# Minibinder replacements against a fimbrial-type adhesion domain

The target was a fimbrial-type adhesion domain-containing protein from Enterobacterales.

Target sequence: MKKMLLASSVIALTLGAASTAFAADVGSGTIEFNGTVNTGACSVAPSSINKEVQLGSVPAVSLKTAGAQGPNVDFTLELSNCVLDPSASGTDFSKVKVSFTGQMDPAGNLWANSGTAQNVGVLFQNDAGQSIKSGDTITQNMIAGANTINLSARMQALGQATSGSVKSTVAYVLDYQ

Starting binder: SNLDFEEYRKERVKQLLEILKDYMKTKKYDEAIAKLKKLLEEDKKLPERKNPAVQNFIQQIENLIKFIEEARQ

Predicted complex (target, then binder):
Amino acid sequence: MKKMLLASSVIALTLGAASTAFAADVGSGTIEFNGTVNTGACSVAPSSINKEVQLGSVPAVSLKTAGAQGPNVDFTLELSNCVLDPSASGTDFSKVKVSFTGQMDPAGNLWANSGTAQNVGVLFQNDAGQSIKSGDTITQNMIAGANTINLSARMQALGQATSGSVKSTVAYVLDYQ
Amino acid sequence: SNLDFEEYRKERVKQLLEILKDYMKTKKYDEAIAKLKKLLEEDKKLPERKNPAVQNFIQQIENLIKFIEEARQ
């Protein structure tokens, strides 16, 4: 007669009581969609609300005399979802104006450097290569949809520039006409 | 009331540029936000507040308040 073997249950003590008991509905949750509908002419693209422009690294020997310039860097402000007649009562807008402000160097020709490099400022220009200074306004025709404002900037020496960081902050305000 | 929209826009641009210039120089978050909120309330009380010209400044002021509040953090 063959011996019957009793099955022994071995309880492993190493079964993680990581008792994150995931219920069968662990995949349930909510998704919230938020936004705004308004009667303004345009939305400013998120990248243009807090625009950051990299002027690069420029050797100090390239900026050793007043008027010496670093490389020109082109950039844009992006306006999106522009509507020429946001009230639907006729064309309300045909132009956008951008007005700029911030700290200028003492002579008022360059935007002031708040970084550690001395004797250097930022030359800020419109798409025609004209200097933009604090208080200046540029005007551009607008189209429905996307509108791009083309700008440029570069470092410019006020004298013998020292090594260090260059940072300049320019604020802008939009007006639609 | 008969809002002169050209003068209104000119004045709001001037006021916002002044607030922003002072904020960028001083980083006084609460003062800048208080000035922006005052302008926002003035615009929201205008009889013309639904005009797109006023709505454009309301939107910009709301965005600026949010931007400065986020920068404080």

All structures and binding outcomes described here were predicted by computation, and none was measured.

## Helix 1 and the first half of helix 3

For binding to the target, the binder replacements L17→R and P52→G were predicted to be very harmful. In helix 1, L17 had rested on target strand residues S99, F100, T101 and V173. Arginine hydrogen-bonded to T101 and reached G135 but left the others. In helix 3, glycine exchanged proline's packing on target P86, S87 and F93 for a backbone hydrogen bond to S87. The new bonds probably did not repay the lost packing.

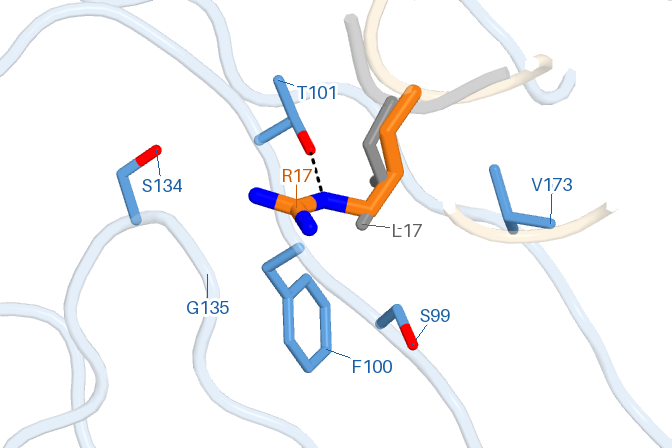
L17→R near target S99, F100, T101 and V173, with the old side chain gray, the new one orange and target residues blue. These views use one predicted model apiece and draw its polar contacts as dashes; only those that persist from model to model count as bonds in the text.

Following L17→A, M24→K and Q59→A, predicted binding was sharply reduced relative to the starting binder, and no reliable complex emerged. The alanines would shrink the L17 contact and remove Q59's hydrogen bond to the target C42 backbone. Lysine would bring a charge where M24 had lain against target T169 and A171.

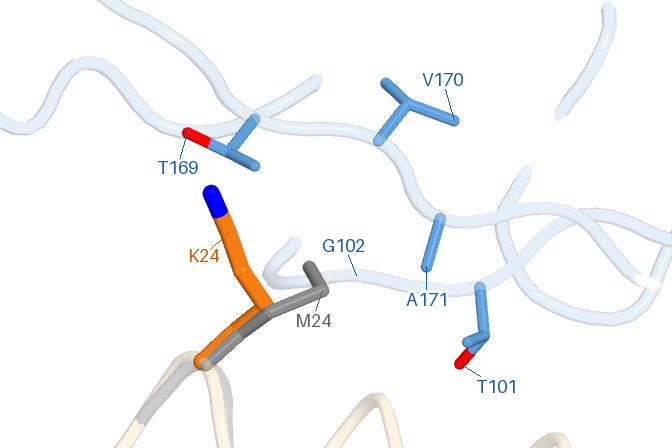
M24→K overlaid on the earlier pose, near target T169 and A171.

With K21→L and Q60→E in place, the binder was predicted to underperform the starting design. Position 21 shifted from target T101 to G102, and binder K25 lost target Q103, although Q59 gained target N38. E60 kept glutamine's packing and backbone hydrogen bond with target L174, but its charge may have been costly to bury.

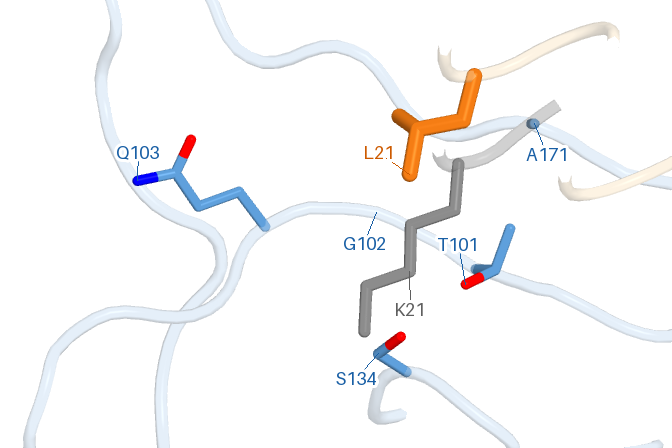
K21→L near target T101, G102 and Q103.

K25→R in helix 1, with Q55→T and Q60→L in helix 3, greatly weakened predicted binding and left the binder's placement uncertain. K25 had touched target Q103, and Q55 target T39. Leucine's side chain could not reproduce Q60's hydrogen bond to the target L174 backbone, one plausible cause. The starting binder remained the best design so far.

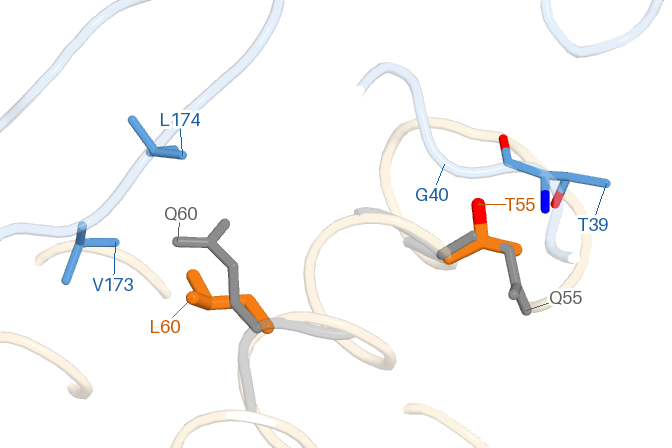
Q60→L and Q55→T overlaid on the earlier pose, near target L174 and T39.

## The face toward target A171, V173 and D175

After M24→Q, A53→T and L64→W, the predicted affinity for the target was higher. Q24 exchanged methionine's packing for a hydrogen bond to the target T169 backbone. W64 reached target A171, whereas leucine had made no lasting contact; alanine's small side chain presumably left room for the indole ring. T53, like A53, only grazed target F93. Individual contributions were not separated, and all three replacements were carried forward.

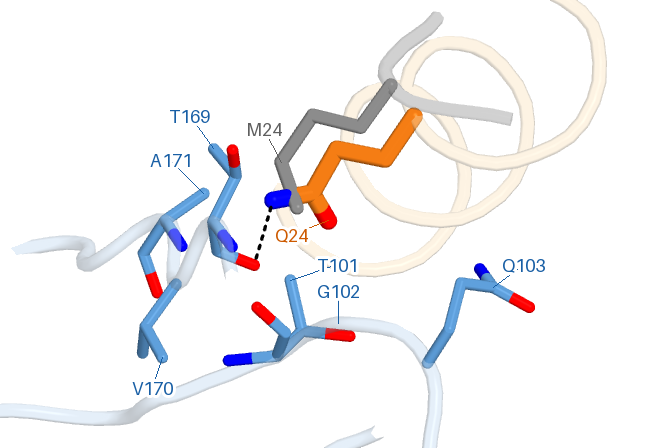
M24→Q near target T169, V170 and A171.

The predicted binding outcome for L16→F, L17→F and F67→Y, compared with this new best design so far, was a large loss. F16 still met target V173, and Y67 still met target N50. F17 picked up target F100 and G135 but left V173, suggesting that the ring fitted the site less well than leucine.

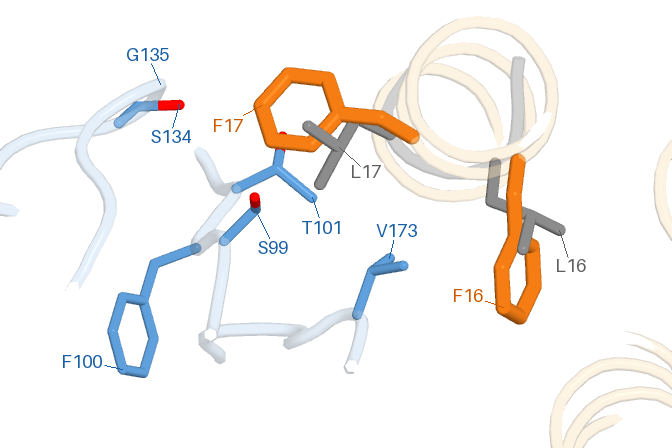
L17→F and L16→F near target S99, F100, T101, G135 and V173.

For binding to the target, R9→K, V13→F and W64→M were predicted to be highly detrimental, and the complex could not be modelled with confidence. R9 had formed a salt bridge with target D175 and touched Q177; lysine retains the charge but has less reach. Phenylalanine added bulk where V13 had sat against D175, while methionine removed the ring that met target A171.

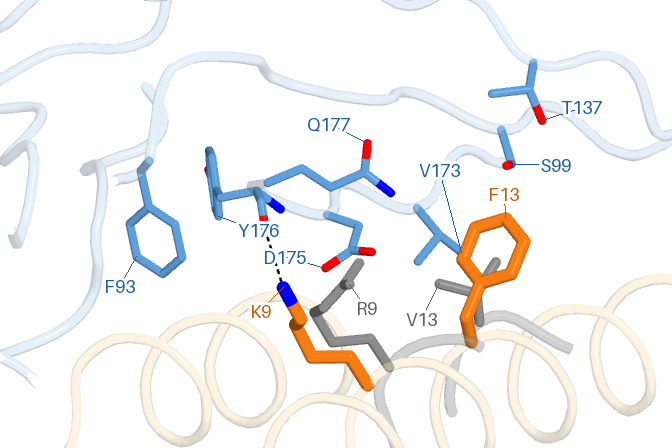
V13→F and R9→K near target V173, D175 and Q177.

Following K10→E and L20→F, predicted binding was reduced. Neither residue at position 10 held a target contact. F20 spread from target A171 onto T101 and T169, while binder K21 lost T101, perhaps displaced by the ring. New hydrogen bonds, from binder Q24 to target Q103 and from binder K50 to target T39, evidently did not compensate.

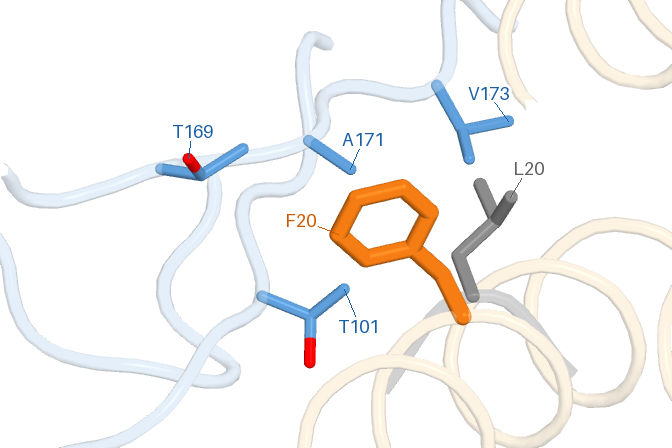
L20→F near target T101, T169 and A171.

With V13→F and W64→L in place, the binder was predicted to fall far short of the best design so far, again without a dependable pose. Leucine at 64 had been compatible with a docked complex in the starting binder. Suspicion therefore fell on crowding by F13 near target D175, although shortening W64 may have contributed.

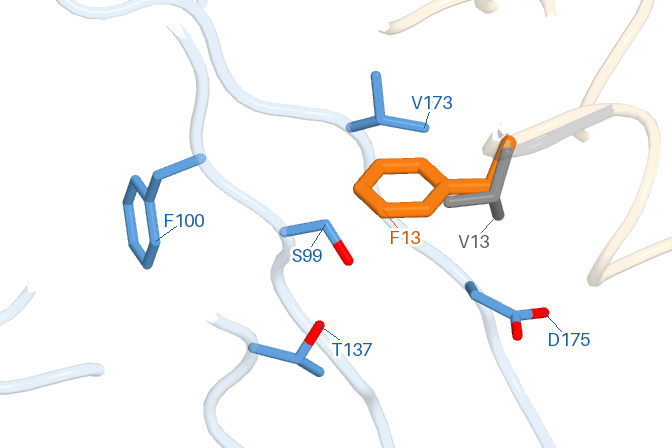
V13→F overlaid on the earlier pose, near target S99, V173 and D175.

## The rims of the interface

R49→Y in a binder loop, together with F67→M in helix 3, strengthened predicted binding. Binder position 49 had no persistent target contact before or after. Position 67 moved from the polar target N50 to the neighboring I49, a plausible hydrophobic partner for flexible methionine, though an indirect effect of the tyrosine could not be excluded. Both replacements were retained in the new best design so far.

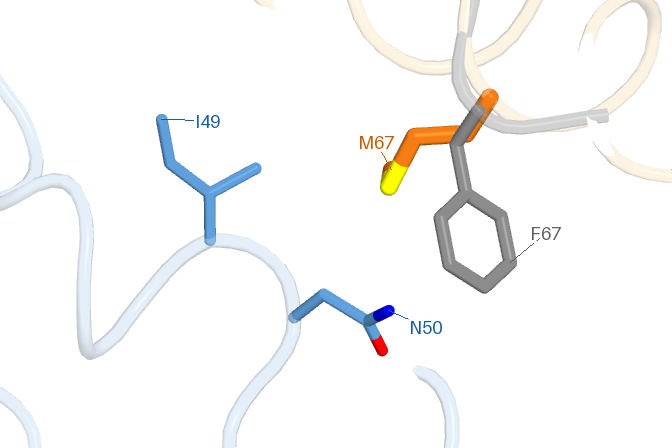
F67→M near target I49 and N50.

After V13→Y, K21→N and N56→W, the predicted affinity was much lower, and no credible docking was found. N56 had nestled against target G40 and Y176 and hydrogen-bonded to the A41 backbone, an arrangement tryptophan would be unlikely to preserve. Tyrosine again put a ring at position 13, and asparagine shortened a side chain that had lain on target T101.

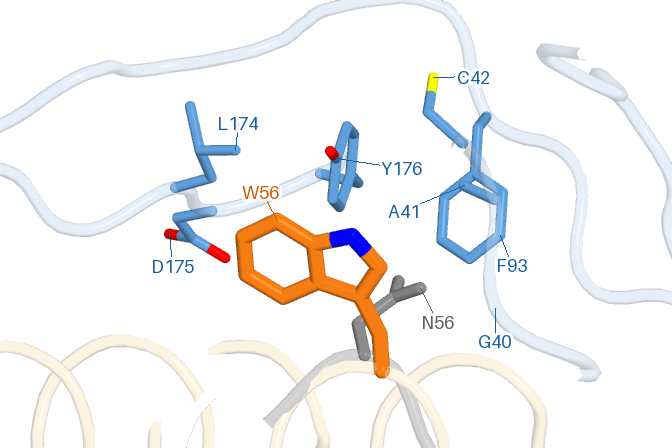
N56→W overlaid on the earlier pose, near target G40, A41 and Y176.

The predicted outcome for Q24→K, Q59→A and W64→L, against the best design so far, was a large loss of binding. K24 and A59 still touched target T169 and N38, respectively, but without the glutamines' hydrogen bonds. L64 did not reach target A171, and binder K21 and K25 lost their contacts. Added packing by binder V13, L17 and F57 apparently could not offset these losses.

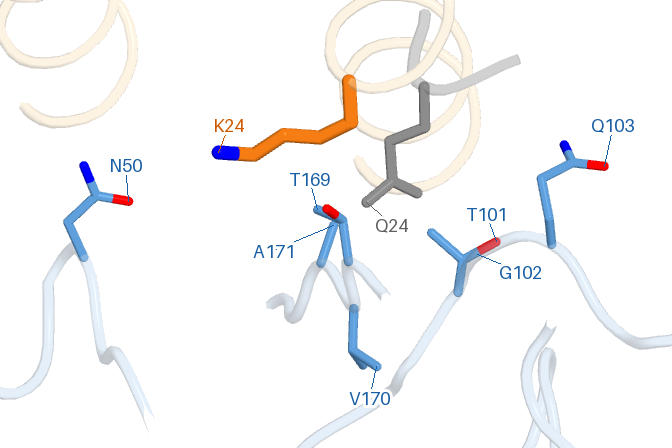
Q24→K near target Q103, T169 and A171.

## The contacts around target T101 and I49

For binding to the target, K21→E, W64→T and M67→Q were predicted to be harmful. E21 hydrogen-bonded to target T101 but lost the backbone-mediated bond to Q103. Q67 touched target I49 and N50 and bonded to the I49 backbone. However, T64 left target A171, and binder Q24 lost its bond to target T169. As in the preceding design, losing the tryptophan may have loosened this region.

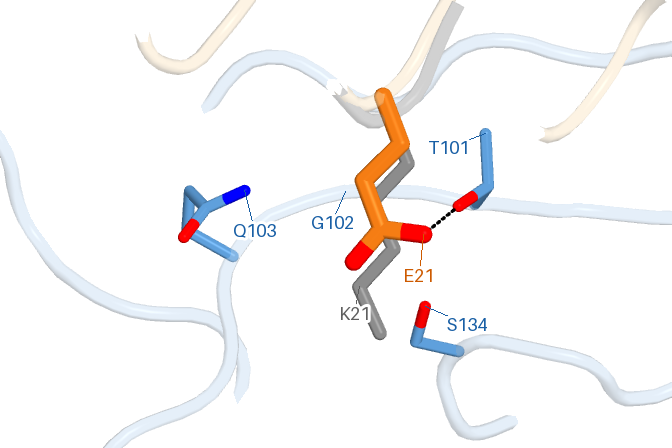
K21→E near target T101, G102 and Q103.

Following L16→F and M67→N, predicted binding was reduced. F16 kept leucine's contact with target V173, and binder F57 gained target D175. The short, polar N67 only brushed target I49 and N50, consistent with methionine's packing having been useful. Neither replacement was tested alone.

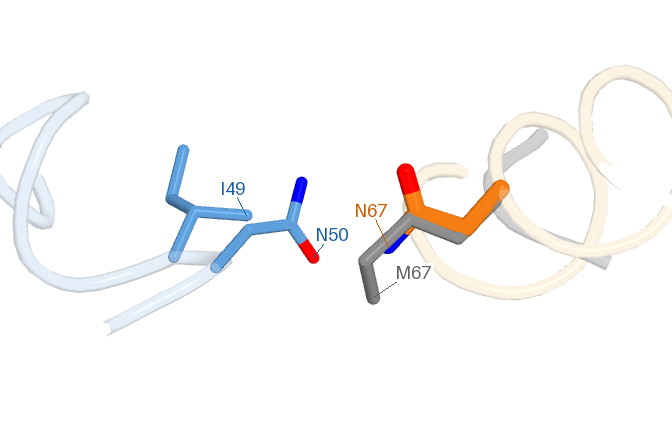
M67→N near target I49 and N50.

With L20→R, K21→R and Q59→E in place, the binder was predicted to do far worse than the best design so far, and its position was unresolved. R20 would put a large charged group against the nonpolar target A171, beside another arginine near target T101. E59 would lack the amide of the glutamine that had hydrogen-bonded to target N38.

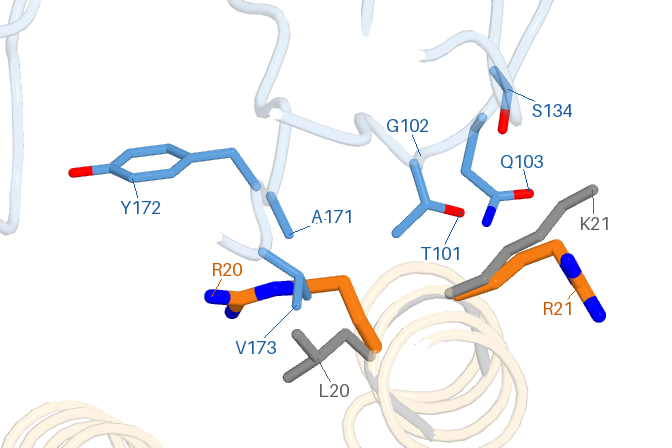
L20→R and K21→R overlaid on the earlier pose, near target T101, Q103 and A171.

## The interface as a whole

The best design overall carried M24→Q, R49→Y, A53→T, L64→W and F67→M. It was predicted to bind far better than the starting binder, with a confidently modelled interface.

Final binder: SNLDFEEYRKERVKQLLEILKDYQKTKKYDEAIAKLKKLLEEDKKLPEYKNPTVQNFIQQIENWIKMIEEARQ

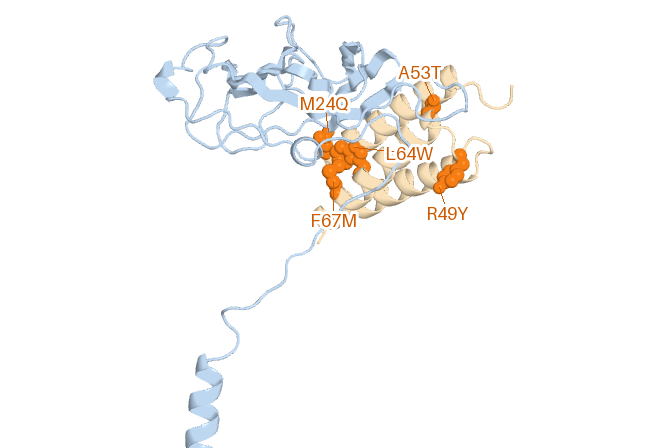
The final complex, with the target pale blue, the binder pale orange and side chains that differ from the start as orange spheres.

Because replacements were always combined, preferences at single positions remain inferences. The predictions favored compact aliphatic residues on helix 1: V13 beside target D175, and L16, L17 and L20 over target S99, T101, A171 and V173. These were flanked by R9, paired with target D175, and by K21 and K25 near target Q103. Longer hydrophobic side chains suited the far end of helix 3, with W64 on target A171 and M67 on target I49, while P52 covered target P86 and F93. Neutral amides were favored for hydrogen bonding: Q24, N56 and Q60 to the target backbone at T169, A41 and L174, and Q59 to target N38.

The predictions argued against aromatic rings at binder positions 13, 16, 17, 20 and 56, arginine at 17 or 20, smaller residues at 64, polar amides at 67, and exchanging the hydrogen-bonding amides for charged or nonpolar side chains.